Sequence variants of a minibinder against a 4'-phosphopantetheinyl transferase domain

The target was a 4'-phosphopantetheinyl transferase domain-containing protein from Aspergillaceae.

Target sequence: MPKSDIIPFPYPLGVGTDICHIPRIRRILTRENPKYAERFSKRIFSESERDAFQQRHDNVLRLKKDLDTAVCRTDENSRQQDDYDRELWRLSSWVAGRFAAKEAAMKAVYPQRLGWHHAEVLVLPGQMKPLLVIHSFQHVDTVEGNDENRPPVTKRAAQLSISHDGEYAIATVLAAID

Starting binder sequence: SILDVVLSYLDANGAFKNNSETGIEFLRQDLDDPDVDREETRDAVEDYFELWMDVEDEGDKALMEELLQIVDDYYAQ

In silico complex, binder last:
């Protein structure tokens, strides 16, 4: 095999894109045992992200409970079904966008390994748009020592764009690589 | 480990489809924990098939059900 004579891309940037089919997220969120959705959310969302998910999920669960306890088939029941369907779709779309964003982040920094909790989509106080934060570990050795000797974890902002169309969410990430 | 069992099954059966690197990381995040239990492992497998496979396809569904049985057998020991 000849050695590569390709000049590397001259900027320390990686790009990643991903597409997520929203109904796949919806099916996970609506499994019969509600603990499935909670466990799924813990897999993909960090502690910093989880309150945003939980607030939305609690609203959907409340609407589901109201719908399930209704015994009268009236216009009110139809309106309750519509409200539940709409909020479930909004949650599913929101989750799919974040899921795609994290996958896109992992692709952007590949072959660097990036975990699901280390690509965070955050809305900081006083800001309107989400910020993508990528964590990088400088040191894998966790041998006990004083806190002053702990290796730093680097947190870097990345560029993120999320779009939804029909049943799909797409995310594109541009991230610094070393 | 249960992670090795799951990943070996998926590899042996060609169940690494589009974006398989992110799916492998998804599984590793949960299953690399030595305290992971049967229910958590089953949930992770079901999520993997929902997100990276096609659970409406009869072949993919059969693979998932076989893997879930292998998981159950692992934890029964």
């Amino acid at each position: 095999m000849p050695k590569s004579d390709i000049i590397p891309f001259p900027y320390p940037l990686g790009v990643g894109t991903d597409i997520c089919h929203i109904p796949r997220i919806r099916r996970i969120l609506t499994r019969e045992n509600p603990k499935y959705a909670e466990r799924f959310s813990k897999r993909i969302f960090s502690e910093s992200e989880r309150d945003a998910f939980q607030q939305r999920h609690d609203n959907v669960l409340r609407l589901k409970k109201d719908l399930d306890t209704a015994v009268c088939r009236t216009d009110e029941n139809s309106r309750q079904q519509d409200d539940y369907d709409r909020e479930l779709w909004r949650l599913s779309s929101w989750v799919a966008g974040r899921f795609a964003a994290k996958e896109a982040a992992m692709k952007a920094v590949y072959p660097q390994r990036l975990g699901w909790h280390h690509a965070e989509v955050l809305v900081l106080p006083g800001q309107m748009k989400p910020l993508l934060v990528i964590h990088s570990f400088q040191h894998v050795d966790t041998v006990e020592g004083n806190d002053e000797n702990r290796p730093p974890v680097t947190k870097r902002a990345a560029q993120l764009s999320i779009s939804h169309d029909g049943e799909y969410a797409i995310a594109t990430v541009l991230a610094a690589i070393d | 480990s249960i992670l090795d069992v799951v990943l070996s099954y998926l590899d042996a059966n060609g169940a690494f489809k589009n974006n398989s690197e992110t799916g492998i990381e998804f599984l590793r995040q949960d299953l690399d924990d030595p305290d992971v239990d049967r229910e958590e492992t089953r949930d992770a497998v079901e999520d993997y098939f929902e997100l990276w496979m096609d659970v409406e396809d009869e072949g993919d569904k059969a693979l998932m059900e076989e893997l879930l049985q292998i998981v159950d057998d692992y934890y029964a020991q």

All structures and mutation effects described here were predicted computationally, not measured.

The first step introduced D30E into binder helix 2, where D30 lay against target R43 and formed a salt bridge with it. The predicted effect of D30E on binding was neutral, and the starting design remained the baseline. E30 made no stable target contact, suggesting that this salt bridge was dispensable here.

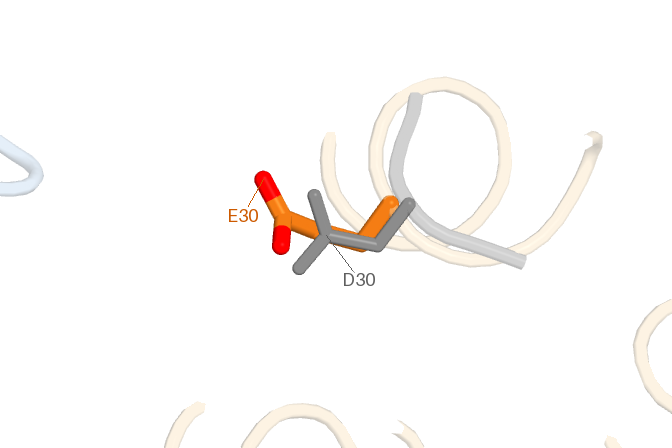
D30E with the old binder superposed on the new pose, the old side chain gray and the new orange; target residues, blue in close-ups, are too distant to appear. Each close-up shows one of several predicted models, with close polar atoms joined by dashes; a bond that most other predictions lack is treated as absent in the text.

E25Y replaced a helix 2 glutamate that paired with target R113 and touched target G115. The computed binding verdict was neutral, and the mutation was not retained. The variant could not be placed reliably, so its contacts offered no explanation.

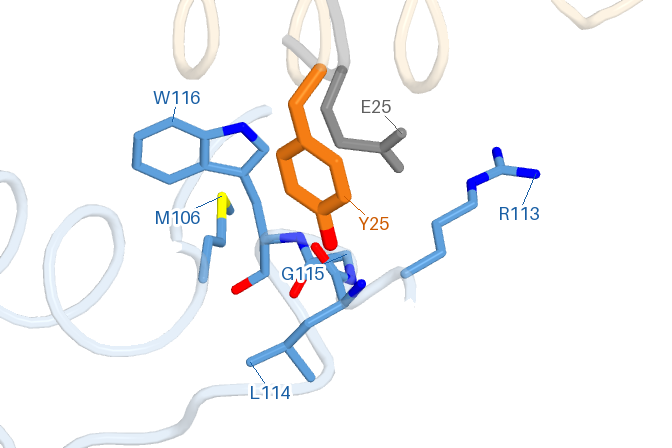
E25Y superposed on the earlier pose, with target M106, R113, L114, G115 and W116.

D32E+D47Q changed binder D32, a helix 2 residue without a stable partner, and D47 in helix 3, which formed salt bridges with target R31 and R43. Predicted binding rose sharply, and this variant became the baseline. E32 paired with target R113. Q47 lay against target I28, Y36 and F40 and hydrogen-bonded to target R43 and the Y36 backbone. A longer, neutral amide probably suited this partly hydrophobic patch better than a carboxylate, although neither mutation was tested alone.

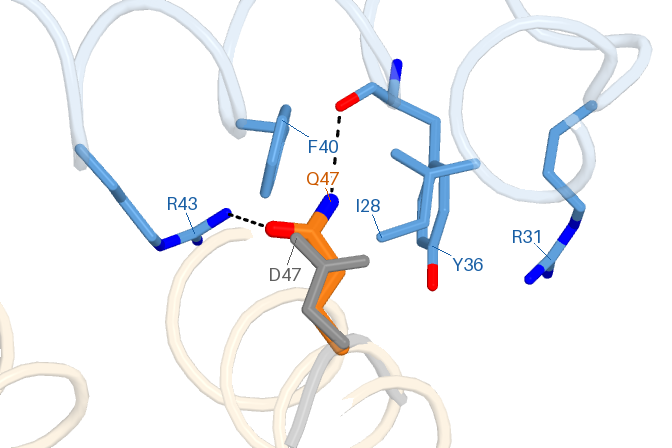
D47Q with target I28, R31, Y36, F40 and R43.

E21F+A44Y placed aromatic rings in helices 2 and 3, where E21 had only grazed target Y110 and A44 target R43. For this binder, the pair was predicted to be binding-neutral and was not kept. F21 contacted target M106, K107 and Y110, and Y44 contacted target R39. Binder Q47, however, lost its contacts with target I28 and R43, which may have offset the added packing.

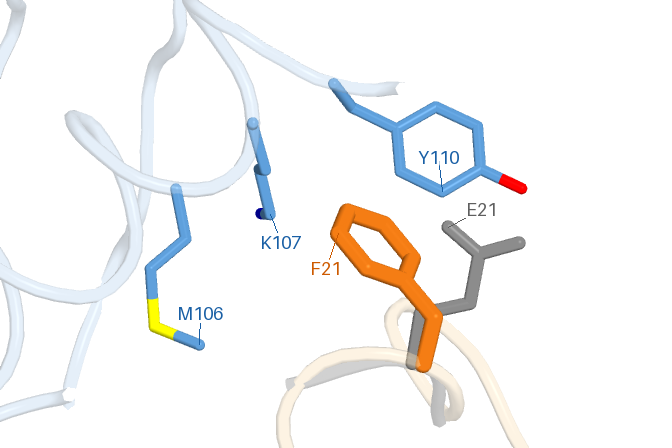
E21F with target M106, K107 and Y110.

E25R+D43N replaced two binder acids: E25, paired with target R113, and D43 in helix 3, which touched target Y36 and formed a salt bridge with target R39. The modelled effect on binding was strongly detrimental, and the baseline stood. The binder shifted, with R25 against target Y110 and N43 only brushing target R39 and R43, while binder F26 lost contact with target F40 and I44. Making the binder more positive opposite these arginines was a plausible cause, but the mutations' shares could not be separated.

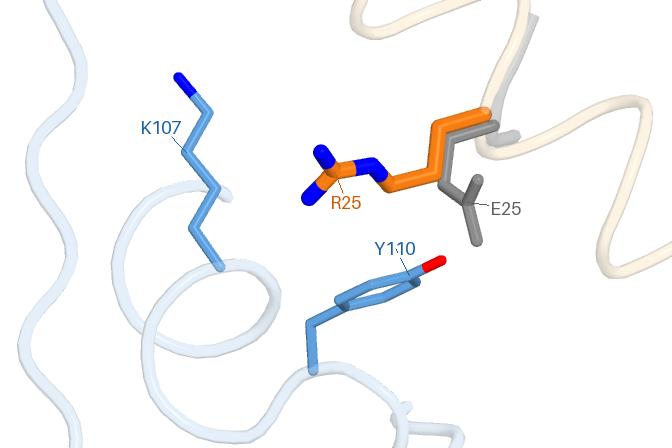
E25R with target K107 and Y110, the old binder superposed on the new pose.

Q29H+D43S combined another replacement of D43 with a change to helix 2 residue Q29, which hydrogen-bonded to target H117. The predicted binding verdict was neutral, and neither mutation was kept. H29 rested against H117, while S43 still touched target Y36 and hydrogen-bonded to target R43. That bond may have compensated for the lost salt bridge with target R39.

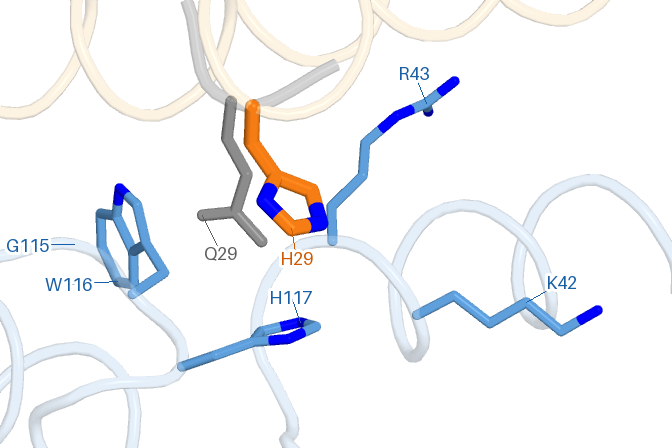
Q29H with target K42, R43, G115, W116 and H117.

Q29E+Q47M altered the binder glutamines facing target H117 and the target's I28, Y36 and F40 patch, respectively. Computed binding was flat against the baseline, which stayed in place. E29 touched target G115 and hydrogen-bonded to the target W116 backbone. M47 lay along target Y36, R39 and F40, with its backbone hydrogen-bonded to Y36. Flexible, unbranched methionine appeared able to replace much of the glutamine's packing.

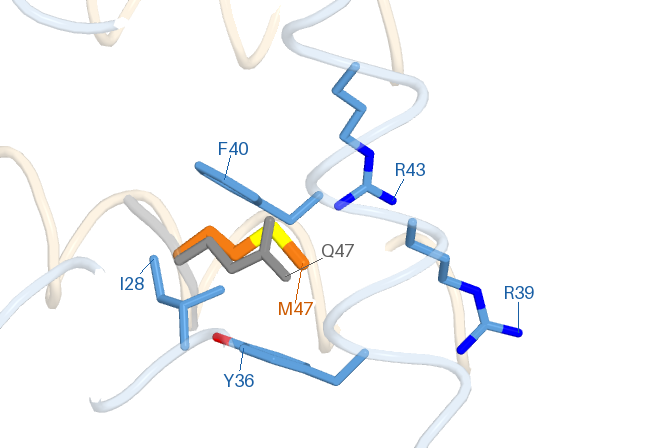
Q47M with target I28, Y36, R39, F40 and R43.

The next step, E25W+D43E, again changed the binder acids paired with target R113 and R39. The combination was predicted to hinder binding and was dropped. W25 lay against target R113 and G115 without a salt bridge, whereas E43 paired with both target R39 and R43. Binder Q29 also lost its hydrogen bond to target H117. Either the missing charge at position 25 or the longer side chain at 43 could have been responsible.

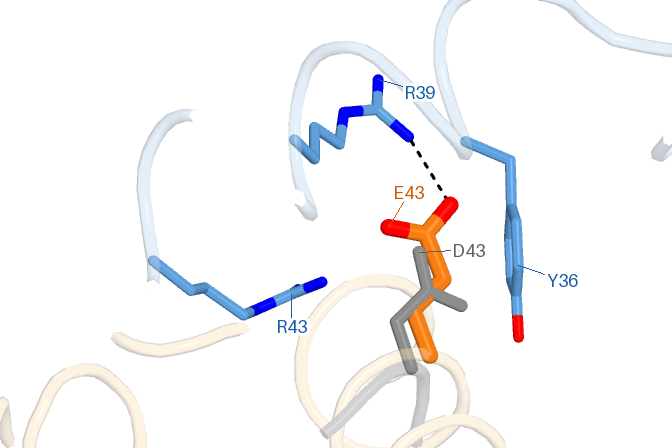
D43E with target Y36, R39 and R43.

D30G removed the helix 2 side chain that paired with target R43. Its predicted effect on binding was strongly detrimental, so D30 stayed. No reliable pose emerged, leaving the structural cause unresolved.

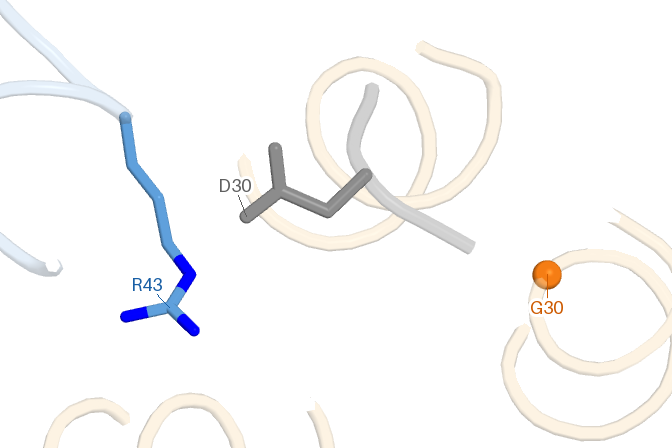
D30G superposed on the earlier pose, with target R43.

T22K+W52Y changed binder residues that both hydrogen-bonded to target E103. T22 in helix 2 also touched target M106, and W52 in helix 3 rested on target F99 and W116. The modelled binding verdict was neutral, and the baseline was unchanged. K22 formed salt bridges with target D18 and E103 but approached the like-charged target K107. Y52 kept the bond to E103 and lost the aromatic packing, so gains and losses may have cancelled.

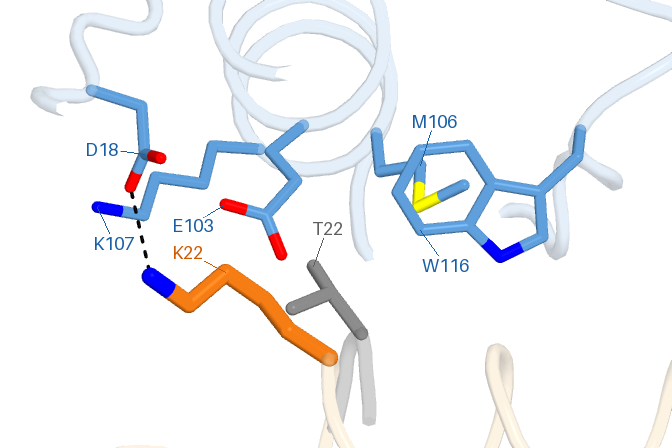
T22K with target D18, E103, M106, K107 and W116.

D43A shortened the binder residue that contacted target Y36 and paired with target R39. Predicted binding fell far below the baseline, and the mutation was discarded. A43 retained only the contact with Y36, and the nearby salt bridge between binder E39 and target R39 also disappeared. Given the tolerated serine variant, position 43 seemed to need a polar interaction with target R39 or R43, though not necessarily a charge.

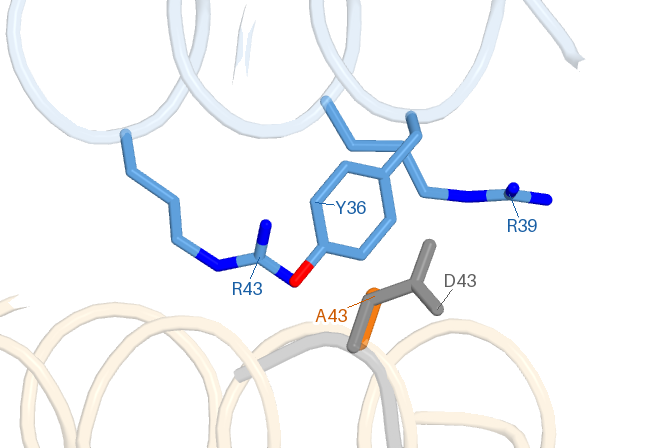
D43A with target Y36, R39 and R43.

In helix 3, A44K+E46V replaced A44, at the fringe of target R43, and E46, which paired with target R31 and touched target Y36. For this binder, the pair was expected to hinder binding severely and was not kept. The pose was too uncertain to assign contacts. Adding a lysine and removing an acid near several target arginines may have been unfavorable, as may valine's low helix propensity.

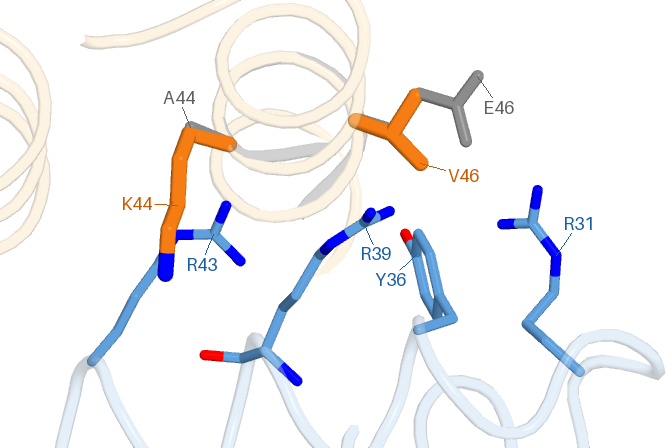
A44K+E46V superposed on the earlier pose, with target R31, Y36, R39 and R43.

T22G removed the binder side chain that hydrogen-bonded to target E103 and touched target M106. The computed effect on binding was favorable, and T22G joined D32E+D47Q in the baseline. The G22 backbone hydrogen-bonded to target W116, while binder W52 gained packing against target E103 and binder R28 against target R113. Glycine may have let helix 2 settle closer to the target.

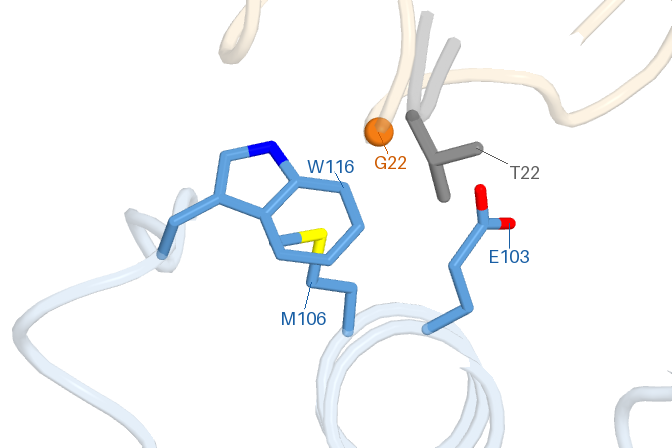
T22G with target E103, M106 and W116.

E25F+D43E was applied to this baseline, in which binder E25 and D43 still paired with target R113 and R39. The predicted binding verdict was unfavorable, and both original residues stayed. F25 touched only target G115, while E43 formed salt bridges with target R39 and R43. As with E25W+D43E, extra pairing at position 43 apparently did not make up for the other changes, including the lost bridge to R113.

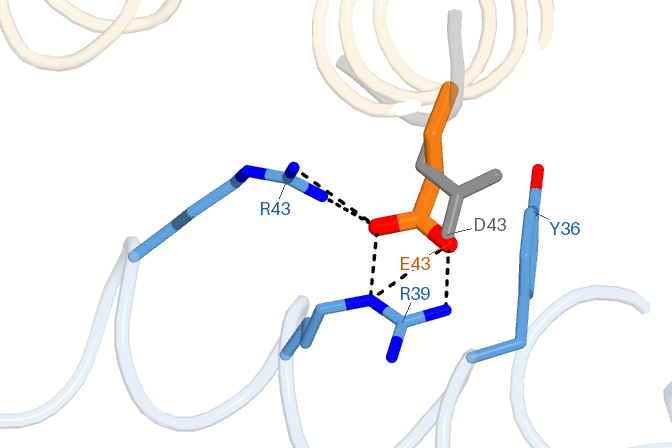
D43E with target Y36, R39 and R43.

D30G was then made in the binder carrying G22, where D30 still paired with target R43. Predicted binding went up against the baseline, and the mutation was carried forward. G30 made only marginal contact with R43, and the hydrogen bonds from binder Q29 and E40 to that arginine were lost. These contacts did not explain the gain. The same mutation had fared far worse with binder T22 present, indicating that its effect depended on position 22.

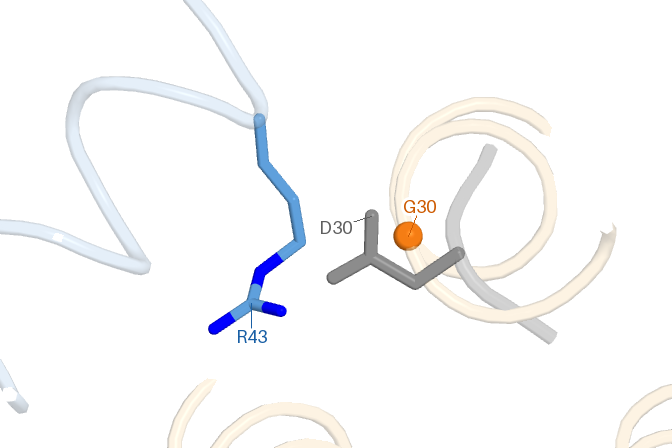
D30G with target R43.

Q29E+Q47I replaced binder Q29, which contacted target R43 and H117, and Q47, which combined packing on target I28, Y36 and F40 with hydrogen bonds. The pair was predicted to hinder binding greatly and was not retained. E29 only skimmed R43 and H117. I47 kept target Y36 and F40 but lost I28 and R43, and binder F26 separated from target F40 and W116. Because Q29E had been tolerated alongside methionine, the branched isoleucine was a plausible cause, although the baseline had also changed.

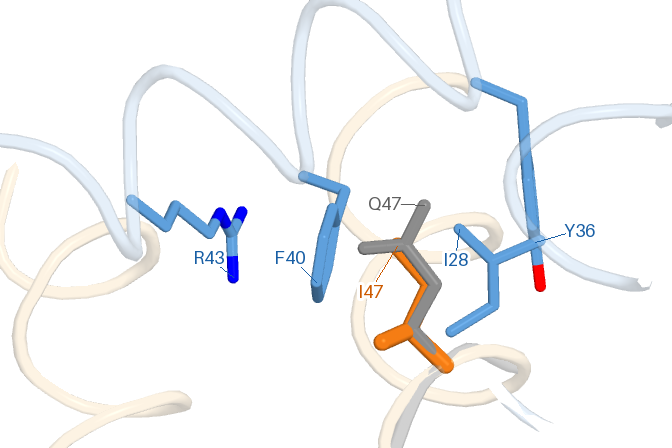
Q47I with target I28, Y36, F40 and R43.

The best design overall carried T22G+D30G+D32E+D47Q. Its predicted binding was far better than that of the start, and its interface was modelled with confidence.

Final binder sequence: SILDVVLSYLDANGAFKNNSEGGIEFLRQGLEDPDVDREETRDAVEQYFELWMDVEDEGDKALMEELLQIVDDYYAQ

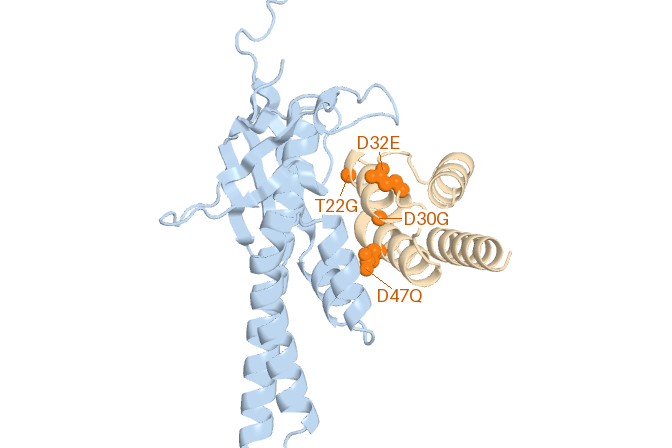
The final complex, with the target pale blue, the binder pale orange and side chains that differ from the start as orange spheres.

Taken together, the predictions favored a hydrophobic center bordered by acids facing the target's arginines. Binder F26 lay against target F40, I44 and W116, binder L51 against target I28, F40 and F99, and binder W52 against target F99 and W116, with a hydrogen bond to E103. None of these was varied alone. Around them, binder E25 paired with target R113, binder E39 and D43 with target R39, binder E46 with target R31, and binder E50 with target R27.

At binder position 47, the predictions favored an uncharged, unbranched side chain able to pack, such as glutamine. Its gain came together with E32, whose salt bridge was absent from the final model. Position 43 was best served by a short polar residue bonded to a target arginine, and position 22 by glycine. The changes to avoid, on these predictions, were alanine at 43, glycine at 30 while threonine occupied 22, isoleucine at 47 together with E29, and combinations that removed E25 while altering D43 or removed E46 while adding lysine at 44.